# A minibinder against a Bacteroidota polysaccharide deacetylase

The binder covers two neighbouring patches on a polysaccharide deacetylase from Bacteroidota. One is a short helix rich in aromatic and aliphatic side chains. The other is a stretch of loop and helix where arginines and lysines surround a phenylalanine. All structures and binding effects described here are predictions, not measurements.

Target sequence: MLSKLFIKTPFWAKLIFNRLTWHIESDEKTLYLTFDDGPIPGVTEWVLDTLQAYDAKATFFCIGDNIEKHPEVFQRILSEGHEIGNHTQNHLNARKVSTSEYMDNFSSCEQTIEKHLPPTPVNRPKLFRPPYGRTTFKTRNRILKSGYKMIMWDVISADYMNDLSPQSCLDNILKYAGNGSIIVFHDSLKAEKNMKHALTGTLEHFTKKGFAFKSINPT

Starting binder, 66 residues in three helices: MSEDDKKDTRQVRKNTQKVLKDFKKELKKRGDLGKKEKKAILKEIKAQVKVMYKMHGDESLFYLLD

This is the structural model for those sequences.
């Protein structure tokens, strides 16, 4: 019962936490595919190749430590026209560390991103996704005050759950996703098998239904 | 607590009160549901809101869900 609450975000949760971004209204049929925990060689590059085959753009919430380890993959995300967001330097849980430690880690990730951007990217949105979907009121307020959009989701594939079949992860998306949905995948080694099946099936299904796939760019 | 910290908590509190009020109003309109069924549905929604509060660090607002 409560597990379905976490696959599709209920409308009342979006109303209660209305300062967070759960979906993006669009006049056109649009999905917003998002990937957490990259860049990781092999996995992230497979995602990029697959998105390119469908002329799709997406948003990548990167772990700062992974950017430092794999700057060439990070550069490829940018050069192929995708959007990026902050996912903390070391994937911290806001509920398990002090506000000060969390905000330092958030800032370190911001600095890592800035170090690897091309000179002066104009109009790039400030996007953040909290690891584990966990926040506190202090971190939420400080990140929002810094001019960031805090990007949650409408549908989660649950691709990181190894006790779910690849088809179950795809079915989660096909059942609940619609116009304006922000959908979560993970470009990580743990999620790779489920993610590959769910992403390919999502792209195929919604392309046939006339959907576009856009990066998150709030104005 | 800073004034900015209190602002978010107040907004979450206000939004929760409105959601629960509206939901109770809609339940009253459900003539196809008995009193026991309506109570069970409201209790389940309140339990789900508690889960969201735990995810977002708003446990101080649990008193709204009694």
């Amino acid at each position: 019962m409560l597990s379905k609450l976490f696959i599709k975000t209920p409308f009342w949760a979006k109303l209660i936490f209305n300062r967070l971004t759960w979906h993006i209204e669009s006049d056109e049929k649009t999905l917003y595919l998002t990937f957490d925990d990259g860049p990781i060689p092999g996995v992230t590059e497979w995602v990029l190749d697959t998105l390119q085959a469908y002329d799709a753009k997406a948003t990548f919430f990167c772990i700062g430590d992974n950017i430092e380890k794999h700057p060439e993959v990070f550069q490829r995300i940018l050069s192929e026209g995708h959007e990026i967001g902050n996912h903390t330097q070391n994937h911290l849980n806001a509920r398990k560390v002090s506000t000060s430690e969390y905000m330092d880690n958030f800032s370190s990730c911001e600095q890592t991103i800035e170090k690897h951007l091309p000179p002066t990217p104009v109009n790039r949105p400030k996007l953040f996704r909290p690891p584990y979907g966990r926040t506190t009121f202090k971190t939420r307020n400080r990140i929002l005050k810094s001019g960031y959009k805090m990007i949650m989701w409408d549908v989660i594939s649950a691709d990181y759950m190894n006790d779910l079949s690849p088809q179950s992860c795809l079915d989660n998306i096909l059942k609940y996703a619609g116009n304006g949905s922000i959908i979560v995948f993970h470009d990580s080694l743990k999620a790779e098998k489920n993610m590959k099946h769910a992403l390919t099936g999502t792209l195929e299904h919604f392309t046939k239904k006339g959907f576009a796939f856009k990066s998150i760019n709030p104005t | 607590m800073s004034e900015d910290d209190k602002k978010d908590t107040r907004q979450v509190r206000k939004n929760t009160q409105k959601v629960l009020k509206d939901f109770k109003k809609e339940l009253k309109k459900r003539g196809d549901l008995g009193k026991k069924e309506k109570k069970a549905i409201l209790k389940e929604i309140k339990a789900q809101v508690k889960v969201m509060y735990k995810m977002h660090g708003d446990e101080s607002l649990f008193y709204l869900l009694d």

Binder helices 1 and 2 flank the target's hydrophobic W12, I16 and F17. The binder's N-terminus and the turn into helix 3 face the basic patch around target F137 and R140. Each candidate mutates the current lead, initially the starting binder.

## Helix 2 and the hydrophobic patch

The first candidate carries Q48M, and computed binding goes up. Binder Q48 lay against target L2, L5 and W12. The methionine keeps only W12, while binder F23 gains contact with target F11 and W12 and binder D5 leaves target F137. A flexible nonpolar chain probably suits the tryptophan ring better than an amide does. This becomes the current lead.

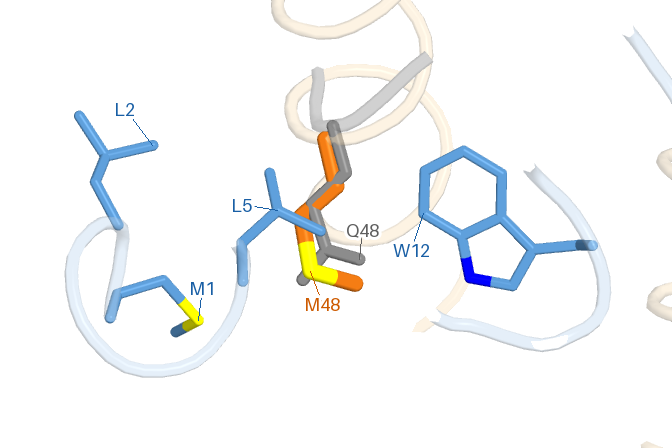
Q48M beside target L2, L5 and W12, with the old side chain gray, the new one orange and target residues blue. Here and below, any dashes link polar atoms that lie close in one sampled model; the discussion ignores those that don't recur across predictions.

## The turn into helix 3 and its neighbours

With D4Q/T9V/H56S/G57E, computed binding drops sharply, and the complex can no longer be modelled reliably. In the lead, binder H56 touches target F17, L20 and W22 and hydrogen-bonds to T135 and R140. Serine is too small to fill that space. The candidate also removes the charge pairing binder D4 with target K145 and puts a side chain on the turn's glycine, so the cause is unresolved.

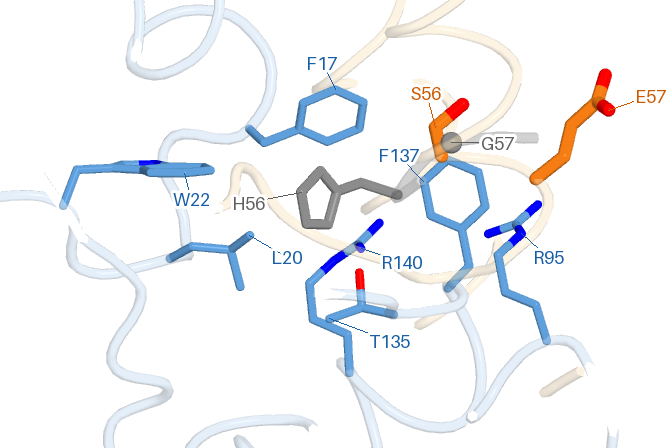
H56S and G57E, overlaid on the lead's pose, near target F17, R95, T135 and R140.

D5F/H56T is expected to be a much weaker binder, again with no dependable placement. Phenylalanine cannot reproduce binder D5's hydrogen bond to target N141, and threonine lacks the histidine's ring and reach. Losing H56 is common to both setbacks, which suggests, without proving, that it matters.

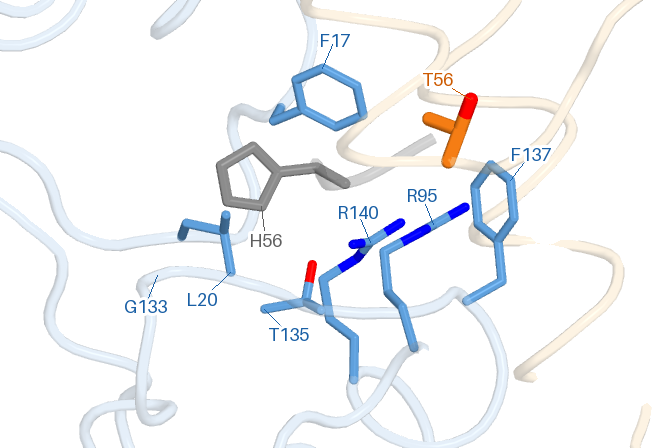
H56T, overlaid on the lead's pose, near target F17, L20, T135 and R140.

Next comes Q11N/M55E/D58N/F62N, which raises computed binding. Binder M55 rested against target F6 and R134. The glutamate gives up F6 but adds a salt bridge to R134, keeping the backbone hydrogen bond with T135. Binder N58 hydrogen-bonds to target R140, whereas D58 touched F137. Binder N11 reaches target N18 and R19, which Q11 did not steadily do, and position 62 stays off the interface. Binder G57 also regains a backbone bond with target T135. Better polar pairing is a plausible reason, though no single mutation can take the credit. All four enter the current lead.

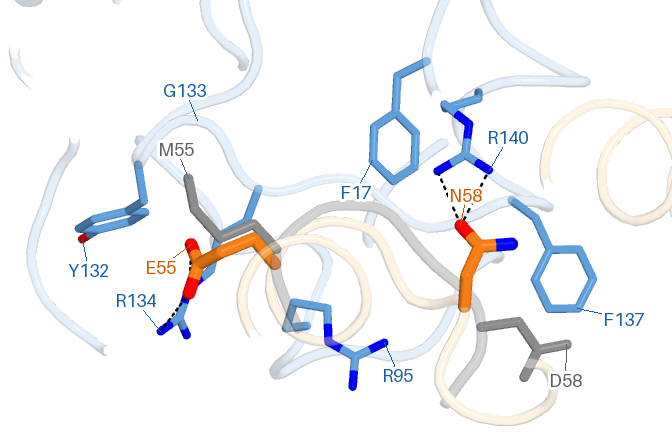
M55E and D58N near target R95, R134, F137 and R140.

V19L/E44D/E55A/N58K sends computed binding far down, leaving the binder's position uncertain. Alanine cannot form the salt bridge with target R134, and lysine brings a positive charge toward target R140. Leucine might also crowd target L15 and I16, where binder V19 sat. Binder E44 had no stable contact to lose.

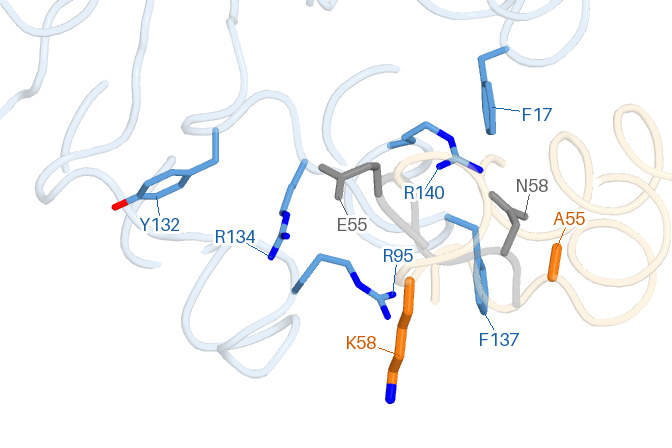
E55A and N58K, overlaid on the lead's pose, near target R95, R134 and R140.

E55D alone leaves computed binding about level. The shorter acid retains both the salt bridge to target R134 and the backbone bond to T135, and also touches target S3. Either acid appears to serve, and the lead keeps E55.

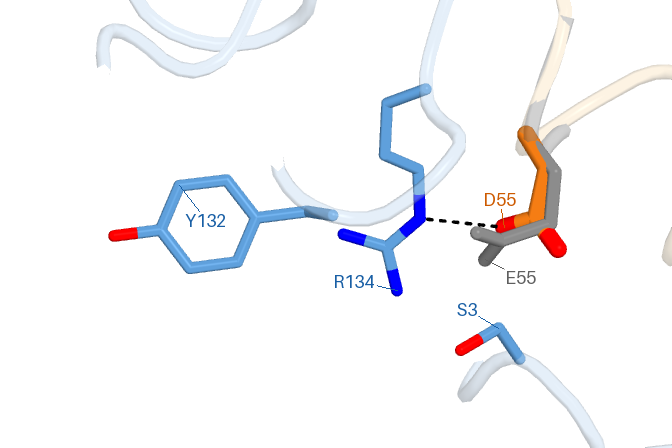
E55D with target S3, Y132 and R134.

## The rim of the basic patch and the central helices

For D5K/E59D, computed binding falls steeply and no trustworthy complex emerges. In this lead, binder D5 hydrogen-bonds to target N141 and pairs with R142, so a lysine would face like charge. Shortening binder E59 may also strain its salt bridge with target R95.

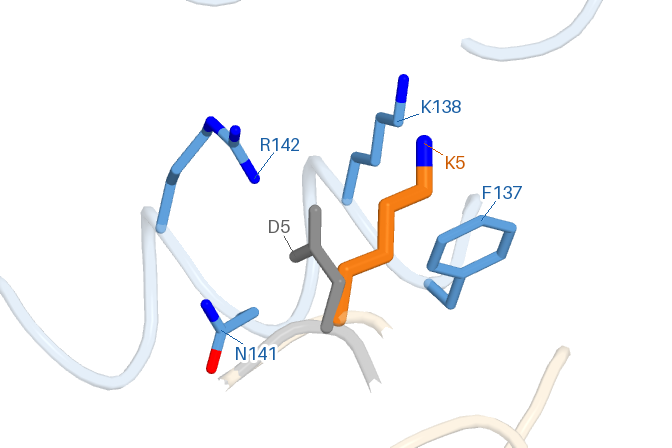
D5K, overlaid on the lead's pose, near target F137, K138, N141 and R142.

D4E/T9M/M48F/Y53W is expected to bind far more weakly, although it still docks. Binder E4 keeps the salt bridge to target K145, M9 settles against target F137, and F48 adds target P10 to F6 and W12. However, binder W53 meets target F137 in place of the tyrosine's partner F17, and the backbone bond between binder G57 and target T135 disappears. The larger side chains may displace the turn, but the contacts do not clearly explain so large a drop.

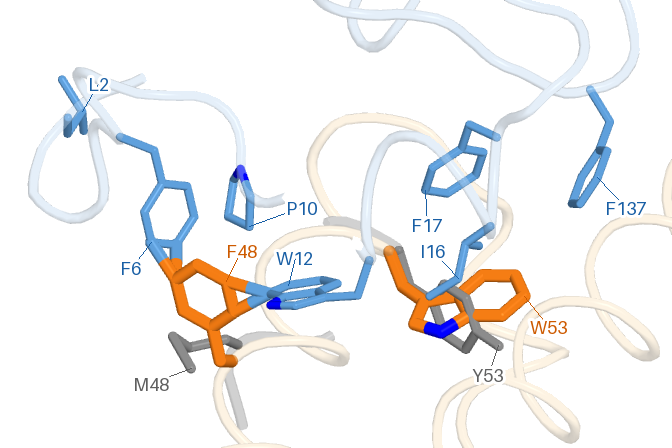
M48F and Y53W among target F6, P10, W12, F17 and F137.

The combination F23E/A47P/K54R/G57A also lowers computed binding greatly, with no reliable binding geometry. It replaces binder F23, a ring lying against target W12, with a charge, and inserts a proline likely to disrupt helix 2. Binder K54 and G57 bonded to target R95 and T135 through their backbones, which could shift as a result.

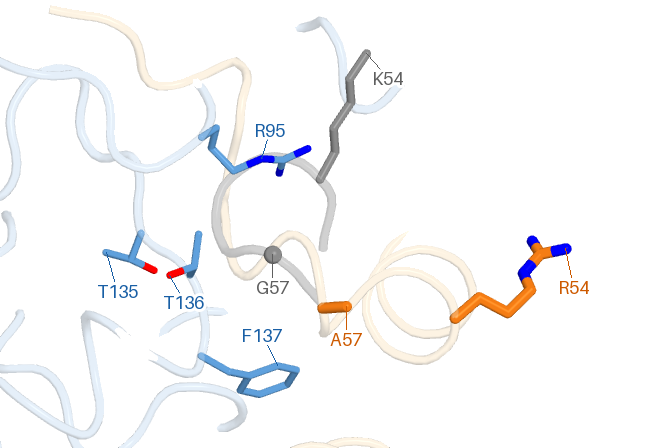
G57A and K54R near target R95, T135, T136 and F137.

T16Y/E44V is predicted to be a much weaker binder and cannot be placed with confidence. Binder T16 sat against target I16, where a tyrosine may not fit. Binder E44 made no lasting target contact, but valine favors helices less and could affect the fold.

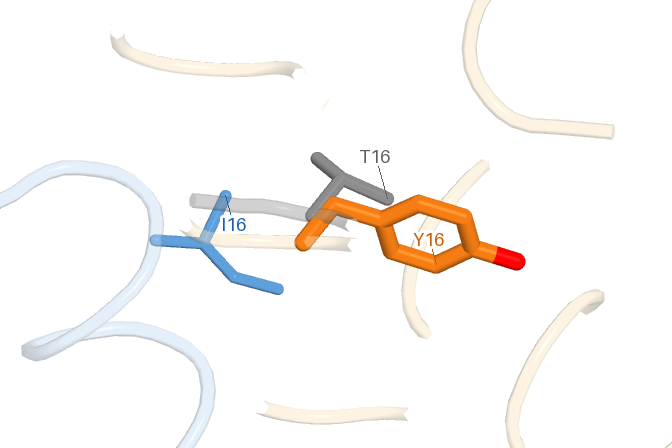
T16Y beside target I16.

## Beside the target's aromatic rings

Computed binding goes up with T9I/I45L. Binder T9 only grazed target F137, whereas isoleucine lies against the ring. Binder L45 reaches target W12, which I45 did not consistently contact. Both changes add nonpolar contact with an aromatic side chain, a likely source of the gain, although binder N11 loses touch with target R19. The pair joins the current lead.

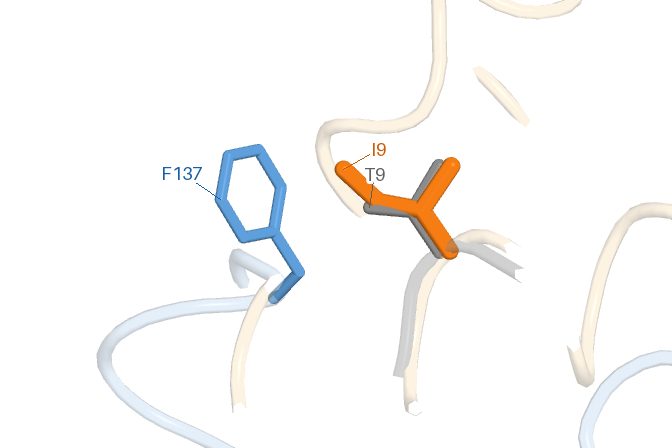
T9I beside target F137.

D5E/V49L lengthens two side chains, and computed binding goes down markedly. Binder E5 still touches target F137 and K138 but loses the aspartate's hydrogen bond to N141, and binder D4 loses its backbone bond there too. Binder L49 keeps target W12 but loses the valine's contact with I16. Charge and hydrophobicity are conserved, so the problem is probably shape, at one site or both.

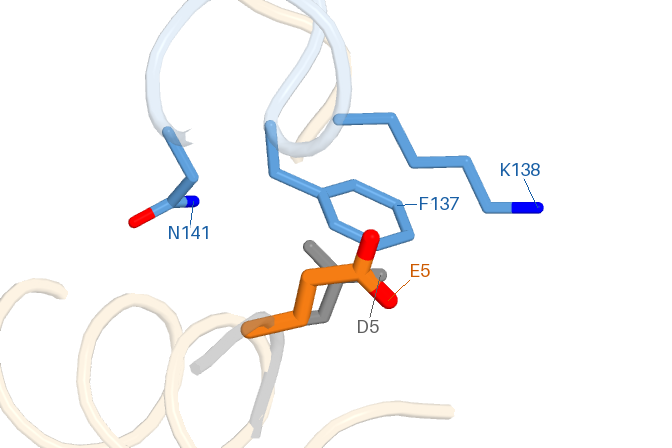
D5E near target F137, K138 and N141.

## Position 57 in the turn

G57L on its own is expected to be a far weaker binder. The leucine touches target F17, but the backbone bonds from binder positions 55 and 57 to target T135 vanish. Binder H56 leaves target F17 and makes new bonds to G133 and T135. This mutation isolates the glycine: the turn seems to need its small size or backbone freedom, consistent with the earlier candidates carrying glutamate or alanine here.

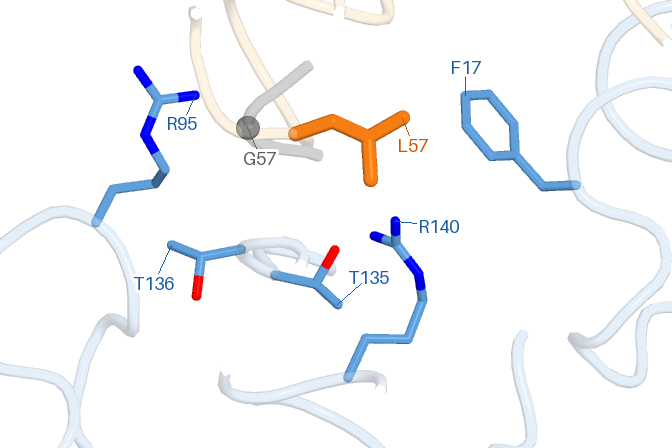
G57L near target F17, R95, T135 and R140.

Under V49D/G57T, computed binding again plunges, and the model finds no convincing arrangement. Aspartate puts a charge where binder V49 met the nonpolar target W12 and I16. Threonine replaces the glycine that bonded to target T135. Either could be enough.

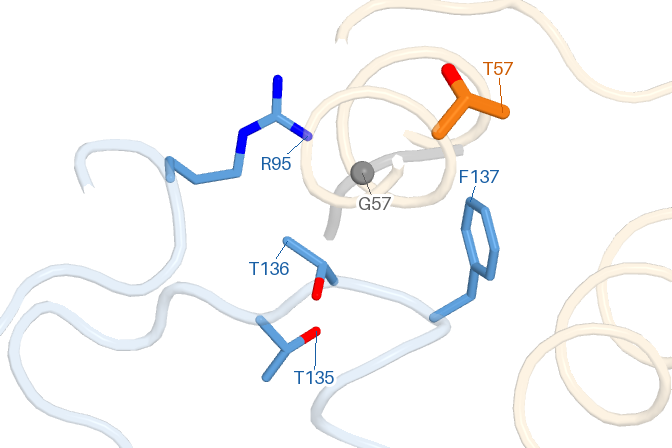
G57T, overlaid on the lead's pose, near target R95, T135, T136 and F137.

## The edges of the interface

L45F makes little difference to computed binding. Phenylalanine contacts target W12 just as leucine did, so the ring apparently adds nothing. The lead retains L45.

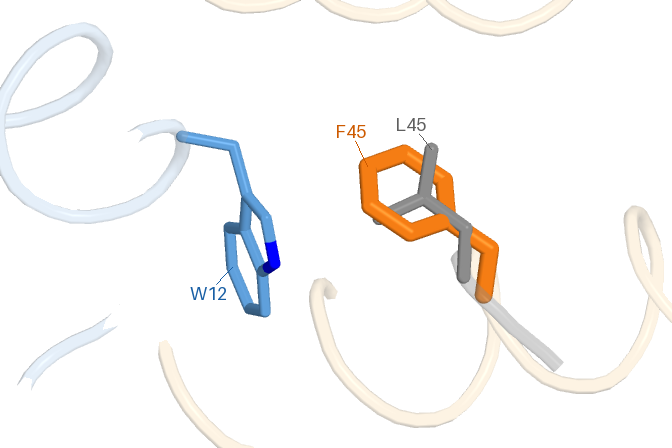
L45F beside target W12.

With D4E, computed binding is essentially unchanged. Binder D4 had a salt bridge to target K145 and a backbone bond to N141, while the glutamate only brushes both. These peripheral contacts may therefore contribute little. D4 stays.

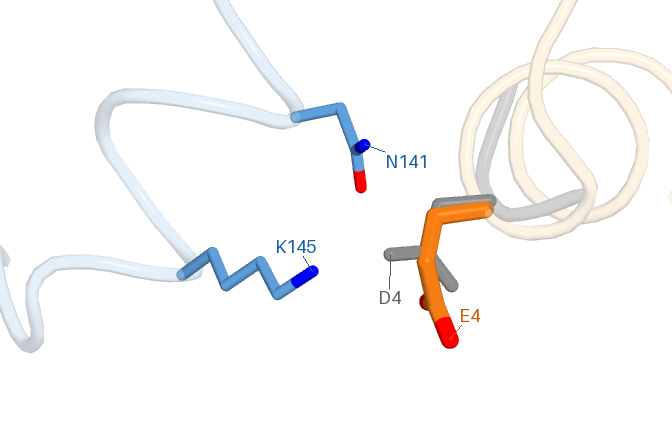
D4E near target N141 and K145.

## What this target wants from a binder

The best design carries T9I/Q11N/I45L/Q48M/M55E/D58N/F62N and is expected to be a much stronger binder than the start, with a confidently modelled interface.

Final sequence: MSEDDKKDIRNVRKNTQKVLKDFKKELKKRGDLGKKEKKAILKELKAMVKVMYKEHGNESLNYLLD

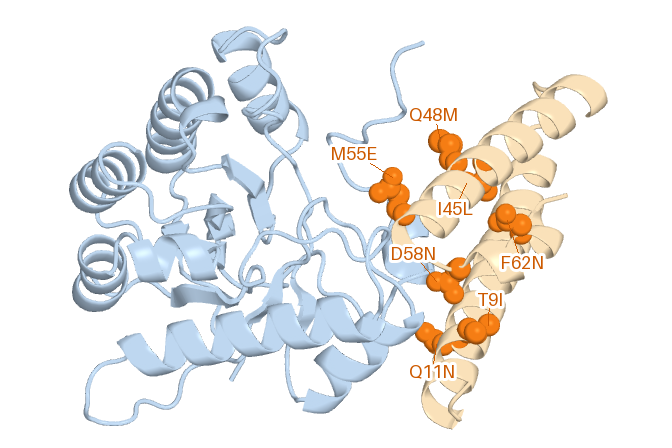
The final complex, with the target pale blue, the binder pale orange and side chains that differ from the start as orange spheres.

The predictions favor nonpolar side chains around target W12, I16 and F17, supplied by binder V12, V19, M48, V49, M52 and Y53, with leucine or phenylalanine at 45. Isoleucine at binder position 9 suits target F137, and binder N11 and N15 hydrogen-bond to target N18.

Across the basic patch, they favor acids and hydrogen-bonding groups. Binder D5 meets target N141, D8 meets R19 and R140, either acid at 55 meets R134, N58 meets R140, and E59 meets R95. The turn should keep H56 and especially G57, preserving its hydrogen bonds with target T135.

The clearest thing to avoid is replacing G57. Evidence from combined mutations also argues against shrinking H56, changing D5, placing positive charge opposite the target's arginines, burying acids against W12, putting proline in helix 2, and adding bulk at binder positions 16, 49 or 53.